Target, a spore coat protein U/FanG domain-containing protein from Alphaproteobacteria: MKPYLAHIGIAALGCVLIADPAAAQQSTQFQVSMTIQAECRLTSASDLAFGNTGVIQAAITSTSTIGVQCTNTTPYNIGLNAGAGTGATVAARRLTSGAGATVVYELFRDPARSQIWGNTPGTDTLAGIGNGAVQSLTVYGRVPAQTTPAAGSYTDTVQVTVTY

Starting nanobody: QVQLVESGGGLVQAGGSLRLSCAASGFTAALTVIAWYRQAPGKEREWVAAITSYEDLIKYADSVKGRFTISRDNAKNTVYLQMNSLKPEDTAVYYCYVKLEGKYWGQGTQVTVSA

Backbone model:
């Protein structure tokens, strides 16, 4: 006679359902928005000093920096005017003394000083593209050898323009 | 007069290639930033790529990096966009753009990429 049975108190796995599934959820949403327009800012323009000299028998060079910050991907042009010297051009800028004497100087956008930095987009401006950060641009200056005018202080003011 | 004229668009299957041209007149392209934009139906115009006078100033949108190549032929005053491994999401009208004293756009060229 074989005894039998395995009655198995199968634990009611249904009791495990006390942890409700998180299937009954309600959700909604709202939009948050912002519009960023293309913009450039000139953040800085350092002075360019050729320093002290006597007779200008050889070229004198110096540099300065211009900081520009444009929204990412924004094409821009940086222009330099001819300065305030009487009869100046972007190819022949003039430092001027209080007595009206002048020294010719040049500004370039390249370290070899072969490309005049002027003020006409598509011709002689520095063309760049914004990356959202401040970009530091170098102004390359030169005073060529020339007949040296009277001793004194010689200055000019150059306007920087960003177009975008 | 400043003018930009796009060409080279068309219908291509996914994985295919197209070369777009942007012929510039009235200014020297090598002395500016020339940018490519695209506009899909019902979407805003989006920037794709740009080229300046120096090679290390070439920029691409993340969505096209490694697939698109921008270049310039200075003798022809023309900028190119080589588009490889095209996807259906590249379907758009493609425009070239320059900022001088004013803003100048080409008329656009249609690119359609079929699945």
């Amino acid at each position: 006679m074989k005894p039998y049975l395995a009655h198995i108190g199968i634990a009611a796995l249904g009791c495990v359902l006390i942890a409700d599934p998180a299937a009954a959820q309600q959700s909604t949403q709202f939009q948050v928005s912002m519009t960023i327009q293309a913009e450039c800012r000139l953040t800085s323009a350092s002075d360019l000093a050729f320093g002290n000299t006597g007779v200008i028998q050889a070229a004198i060079t110096s540099t300065s920096t211009i900081g520009v910050q444009c929204t990412n991907t924004t094409p821009y042009n940086i222009g330099l005017n001819a300065g305030a010297g009487t009869g100046a051009t972007v190819a022949a800028r003039r430092l001027t003394s209080g007595a009206g004497a002048t020294v010719v100087y040049e500004l370039f956008r390249d370290p070899a000083r072969s490309q005049i930095w002027g003020n006409t987009p598509g011709t002689d401006t520095l063309a760049g593209i914004g990356n959202g950060a401040v970009q530091s641009l170098t102004v390359y200056g030169r005073v060529p050898a020339q007949t040296t005018p009277a001793a004194g202080s010689y200055t000019d003011t150059v306007q920087v323009t960003v177009t975008y | 007069q400043v003018q930009l004229v796009e060409s080279g668009g068309g219908l291509v299957q996914a994985g295919g290639s197209l070369r777009l041209s942007c012929a510039a007149s009235g200014f020297t392209a090598a002395l500016t930033v020339i940018a490519w934009y695209r506009q899909a139906p019902g979407k805003e115009r989006e920037w794709v790529a740009a080229i300046t006078s120096y090679e290390d100033l070439i920029k691409y949108a993340d969505s096209v990096k490694g697939r698109f190549t921008i270049s310039r032929d200075n003798a022809k005053n023309t900028v190119y966009l080589q588009m490889n491994s095209l996807k259906p999401e590249d379907t758009a009208v493609y425009y070239c753009y320059v900022k001088l004293e004013g803003k100048y756009w080409g008329q656009g060229t249609q690119v359609t990429v079929s699945a």

The target site comprises strand residues T73, P75–N77, L126–G130, S136, L137 and T163, together with N72, R109, N119–T123, T125, N131 and Y164 in loops. Numbering is sequential along each chain, rather than by an antibody scheme. All structures and binding outcomes described here are computed, not measured. Each trial mutates the baseline, the best design up to that point.

The first trial combines L31N in CDR1 with K99L in CDR3. L31 lies against target G122 and T123, while K99 contacts T163 and Y164 and hydrogen-bonds to N77 and the Y164 backbone. The model indicates a stronger interface, and both mutations enter the baseline. N31 adds a hydrogen bond to the T123 backbone. L99 keeps its backbone bond to N77 and rests against P75, Y76 and Y164, a largely nonpolar patch that plausibly suits leucine. Either mutation could be responsible.

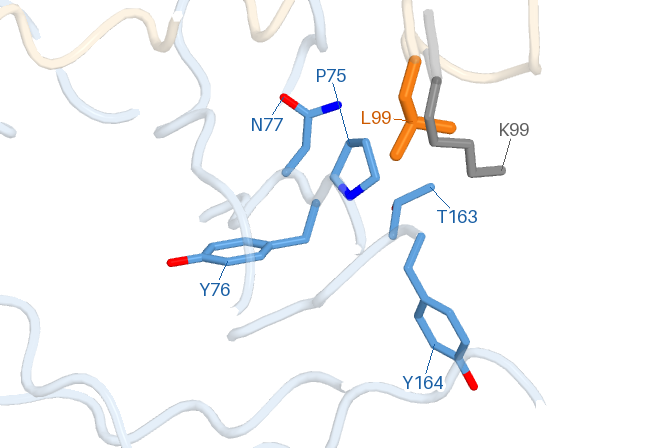
K99L beside target P75, Y76, N77 and Y164, with the old side chain gray, the new one orange and target residues blue. These views use one predicted model apiece and draw its polar contacts as dashes; the text counts only contacts that most of the models share.

T52F and Y54F both alter CDR2, where T52 touches target G128 and I129, and Y54 contacts R109 and L126 and hydrogen-bonds to the R109 backbone. Our model suggests that the pair greatly hinders recognition. F52 keeps the same neighbors, but F54 exchanges its partners for Q115. Crowding at 52 or loss of the tyrosine hydroxyl may explain this.

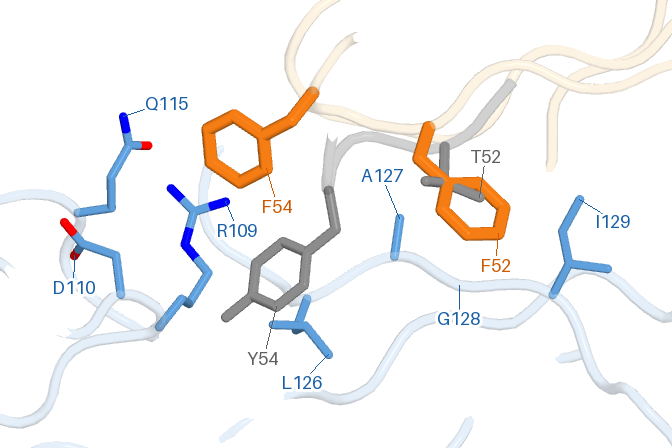
Y54F and T52F with target R109, Q115, L126, G128 and I129.

Next come L57Y and L99M, replacing a CDR2 leucine on target I129 and the CDR3 leucine on P75, Y76 and Y164. This variant is a weaker predicted binder than the baseline. Y57 finds no stable partner, and M99 contacts T163 and Y164 but leaves P75 and Y76, so nonpolar packing is apparently lost at both positions.

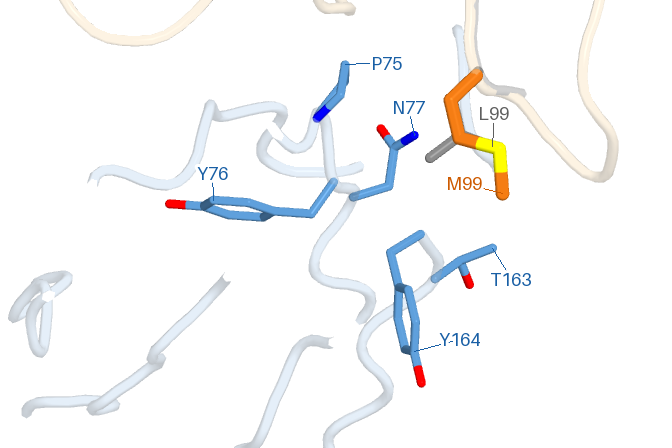
L99M with target P75, Y76, T163 and Y164.

N31D and Y54K place charges where the binder hydrogen-bonds to the backbones of target T123 and R109, respectively. With them, the binder is expected to bind less tightly. Both bonds disappear, D31 only grazing its loop and K54 only grazing Q115. Aspartate lacks the amide donor of asparagine, and lysine may be unwelcome near the positive R109.

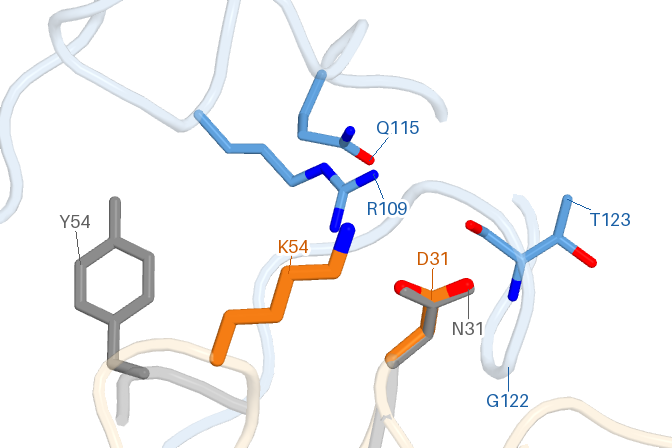
Y54K and N31D with target R109, Q115, G122 and T123, the old binder superposed on the new pose.

In CDR3, L100G removes a side chain resting on target P121, and K103S shortens one that brushes Y164. Predicted affinity falls sharply. G100 makes only glancing contacts, S103 has no lasting ones, and binder N31 loses G122. Glycine probably leaves the proline uncovered and may loosen CDR3.

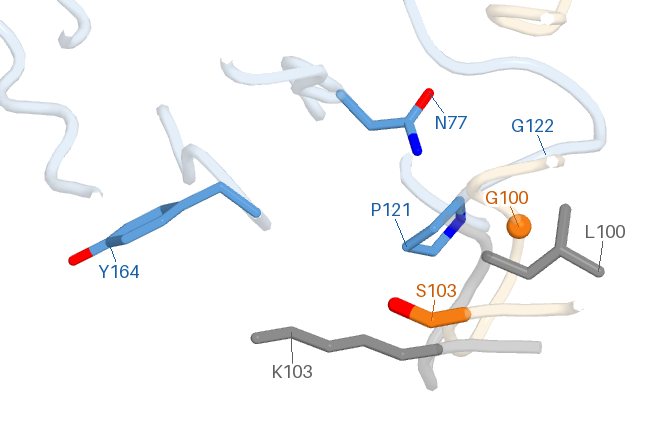
L100G and K103S with target N77, P121, G122 and Y164.

T52A trims the threonine on target G128 and I129, while L99H replaces the leucine on P75, Y76 and Y164. The model indicates a much weaker interface. A52 retains both contacts. H99 gains a hydrogen bond to the Y164 backbone but leaves P75 and Y76, and binder Y97 also loses P75. The loss of packing around this proline is the likelier cause.

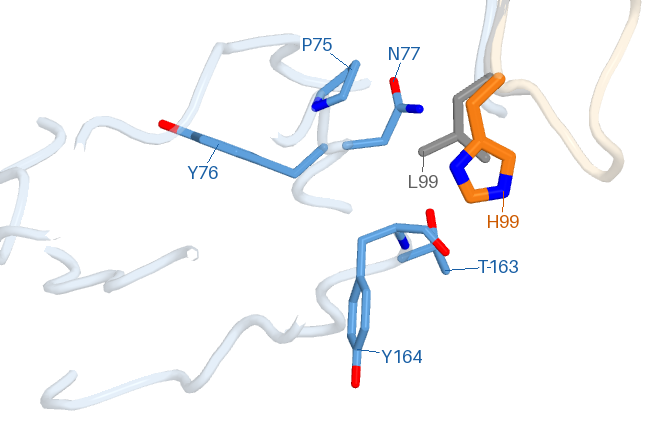
L99H with target P75, Y76, T163 and Y164.

Y54W and L57F enlarge two CDR2 residues, the first on target R109 and L126, the second on I129. Our model suggests that recognition is essentially unaffected, and the baseline stands. W54 settles on L126 and L137, whereas F57 has no persistent contact. Packing against the two leucines may offset what is lost.

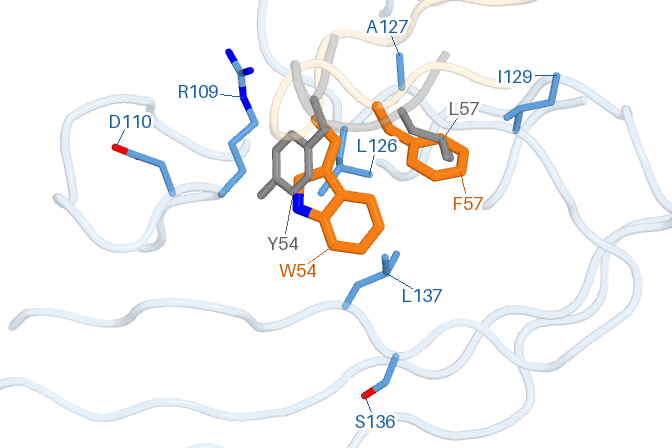
Y54W and L57F with target R109, L126, I129 and L137.

A29V and T32S sit at the margin of the interface in CDR1: A29 has no steady partner, and T32 merely skims target G122 and A127. The variant is a stronger predicted binder and becomes the baseline. The new residues add no contacts themselves, but binder S53 and Y54 gain backbone-to-backbone hydrogen bonds with A127. The effect seems indirect, perhaps a reseating of CDR2 along the target strand.

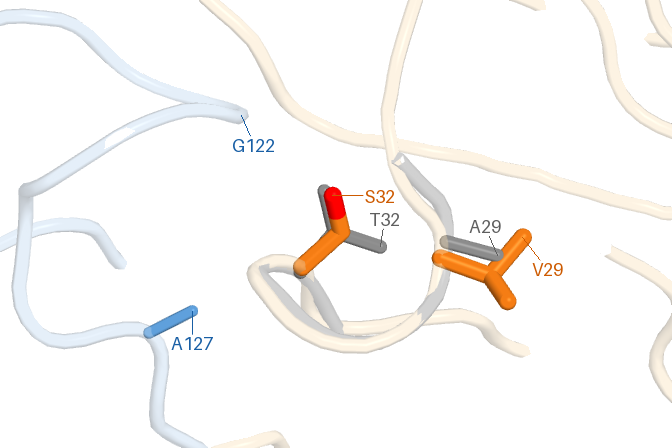
T32S and A29V with target G122 and A127.

L100I and K103R are conservative changes to the leucine on target P121 and the lysine just reaching Y164. The binder is expected to bind less tightly with them. I100 touches P121 and G122, and R103 hydrogen-bonds to the Y164 backbone, while binder E101 loses P121. These mostly added contacts do not readily explain the decline.

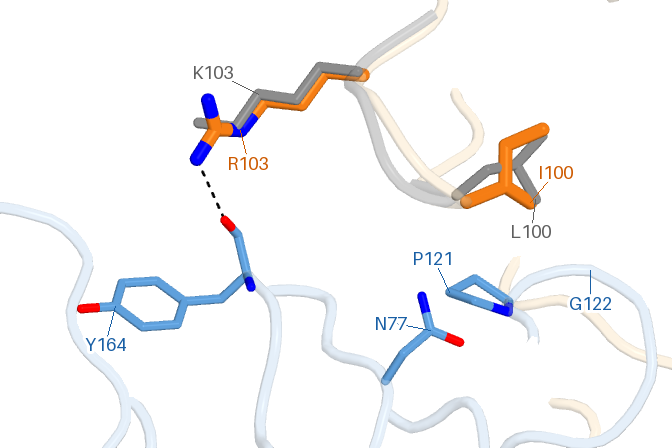
L100I and K103R with target P121, G122 and Y164.

N31D is now paired with T52Y, changing the asparagine bonded to target T123 and the threonine on G128 and I129. Predicted affinity is much reduced. D31 forms a salt bridge with R109 but gives up its hydrogen bond, Y52 touches only G128, and the bonds from CDR2 to A127 vanish. A bulky ring at 52 may push the two backbones apart.

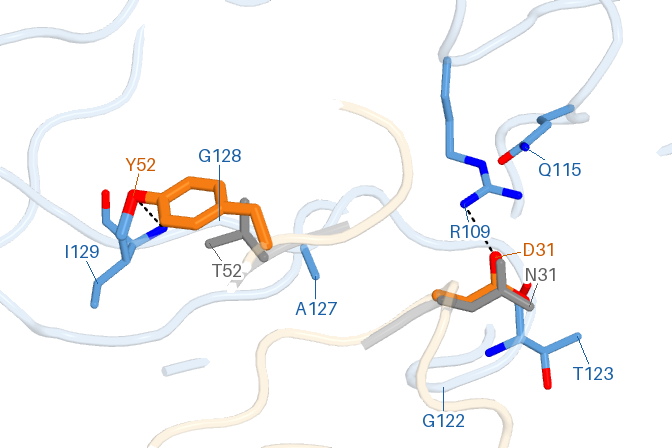
N31D and T52Y with target R109, T123, A127, G128 and I129.

N31S, S32T, T52S and L99Y span all three CDRs. The original residues respectively bond to target T123, skim G122 and A127, contact G128 and I129, and cover P75, Y76 and Y164. The model indicates a greatly weakened interface. It finds no reliable binding arrangement, so neither new contacts nor a cause can be assigned.

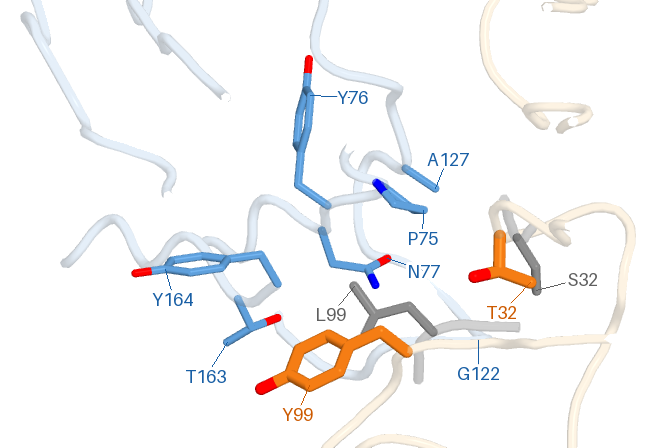
L99Y and S32T with target P75, Y76, G122, A127 and Y164.

The following trial combines V33M, A50W, Y54Q and K59T. V33 contacts target P75 and A127, and A50 brushes I129. Y54 now lies on L126 and L137, while K59 touches I129 and hydrogen-bonds to N72 and G130. Our model suggests severely impaired recognition. W50 reaches G128 and I129, but M33 keeps only P75, Q54 only L126, and T59 nothing stable. The A127 bonds are lost again, possibly because the added bulk displaces CDR2.

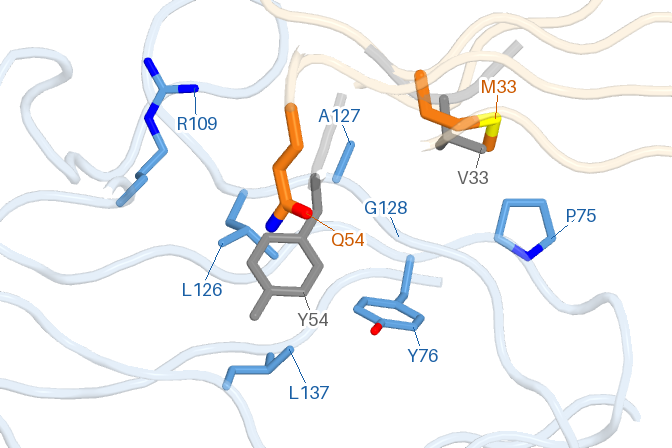
V33M and Y54Q with target P75, L126, A127 and L137.

T52L and Y54F remove hydroxyls from the threonine on target G128 and I129 and the tyrosine on L126 and L137. The result is a far weaker predicted binder. L52 keeps its neighbors and F54 contacts R109 and L126, but the A127 bonds and that from binder K59 to N72 disappear. Crowding at 52 is again plausible, although Y54F may contribute.

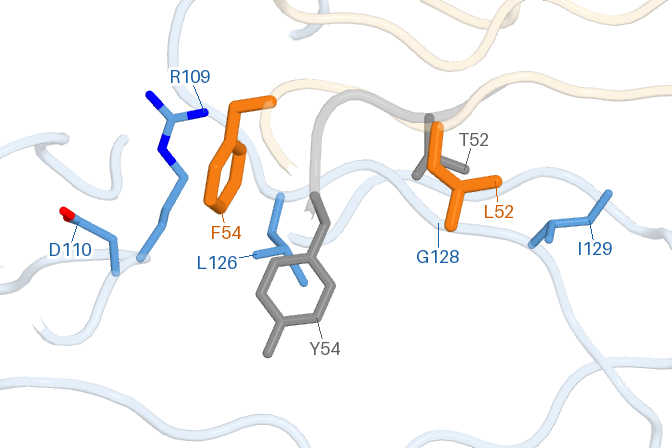
Y54F and T52L with target R109, L126, G128 and I129, the old binder superposed on the new pose.

Y97R and L99Q make two CDR3 residues more polar; both touch target P75, and L99 also meets Y76 and Y164. The binder is expected to hold the target less tightly. Both replacements still reach P75, but Q99 loses Y76. Polar side chains probably complement this patch less well.

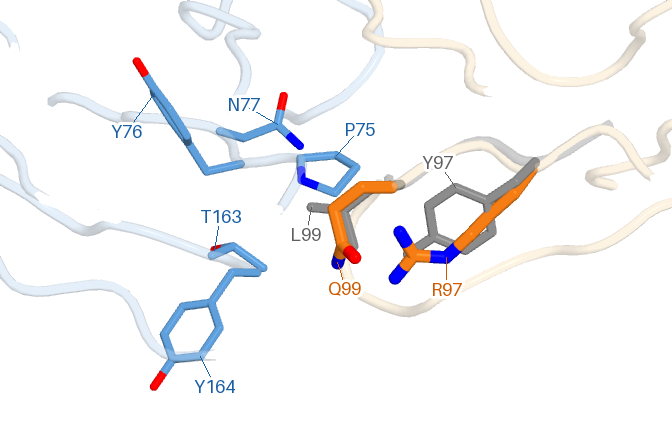
L99Q and Y97R with target P75, Y76 and Y164.

N31Q, L100T, E101I and K103I alter the asparagine bonded to target T123, the two residues on P121 and the lysine near Y164. Predicted affinity drops steeply. The variant cannot be placed on the target with confidence, which leaves the cause unresolved.

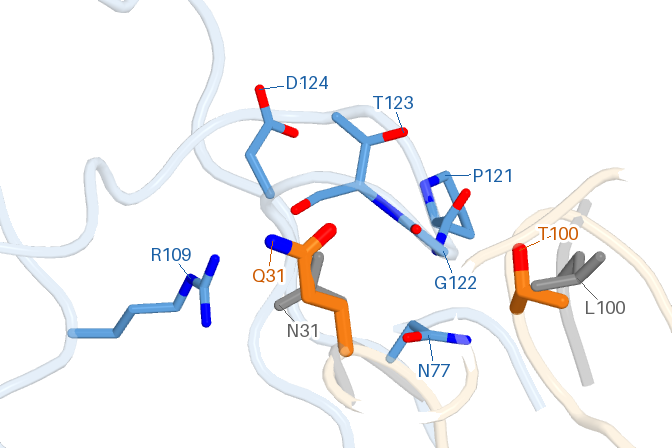
N31Q and L100T with target P121, G122 and T123, the variant superposed on the earlier design's pose.

A30G and I34M change CDR1 residues without stable target contacts, and are joined by T52A, on target G128 and I129, and E101R, on P121. The model indicates a stronger interface, and all four enter the baseline. R101 keeps P121 and donates a hydrogen bond to the N119 backbone, which glutamate could not ordinarily do. A52 retains its contacts and binder A50 gains I129, although W47 loses I129 and S53 loses A127. No mutation can be credited alone, but alanine seems tolerated at 52, supporting the suspicion that L99H caused the earlier decline.

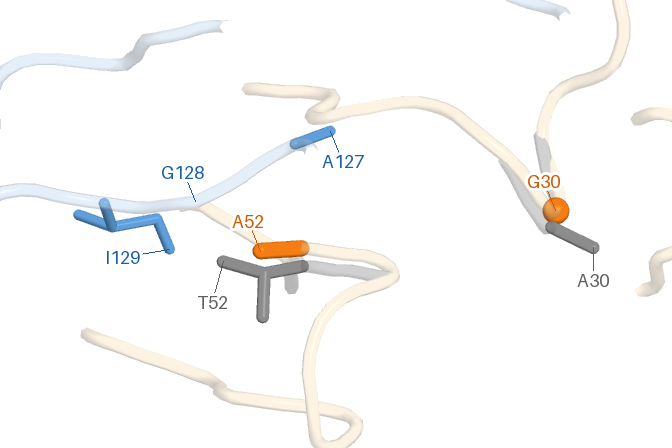
T52A and A30G with target A127, G128 and I129.

V33L and L57F enlarge the valine on target P75 and A127 and a leucine now barely reaching I129. Our model suggests that they strongly hinder recognition. L33 contacts P75, G128 and I129, and F57 meets I129, but binder A52 loses I129 and Y54 loses L126 and its A127 bond. Since L57F was tolerated alongside Y54W, excess bulk at 33 is the likelier explanation.

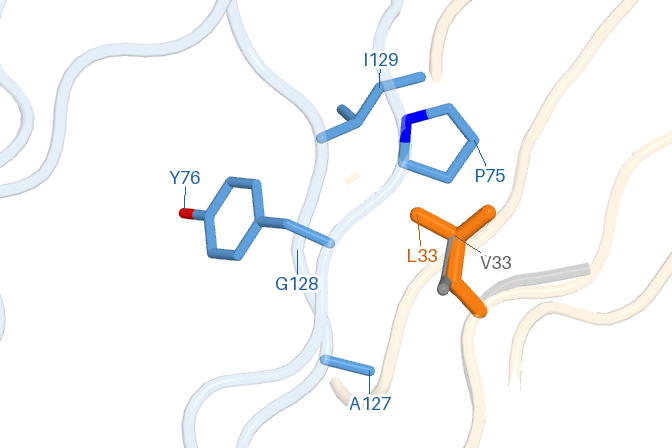
V33L with target P75, A127, G128 and I129.

The best design carries A29V, A30G, L31N, T32S, I34M, T52A, K99L and E101R, and is predicted, with a confidently modelled interface, to bind far better than the starting nanobody: QVQLVESGGGLVQAGGSLRLSCAASGFTVGNSVMAWYRQAPGKEREWVAAIASYEDLIKYADSVKGRFTISRDNAKNTVYLQMNSLKPEDTAVYYCYVLLRGKYWGQGTQVTVSA

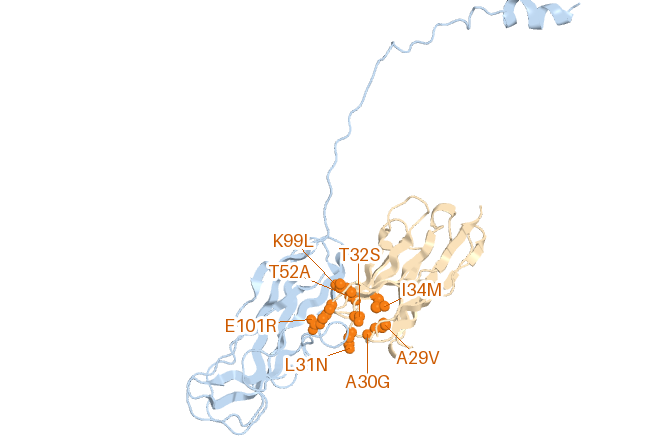
The final complex, with the target pale blue, the binder pale orange and side chains that differ from the start as orange spheres.

The predictions favor nonpolar cover for target P75, Y76 and Y164, with leucine at binder position 99 and tyrosine at 97. Around the target's N119–T123 loop, they favor leucine at 100 against P121, and side chains able to donate hydrogen bonds to its backbone, namely N31 and R101. Along target L126–I129, they favor compact residues at 33, 50 and 52, tyrosine or perhaps tryptophan at 54 against L126 and L137, a backbone bond to A127, and binder K59 reaching N72.

The predictions disfavor bulk at 33 or 52, aspartate at 31, and replacement of either leucine at 99 and 100, even when a salt bridge or hydrogen bond is gained. Because mutations were always tested in combination, each of these preferences remains an inference.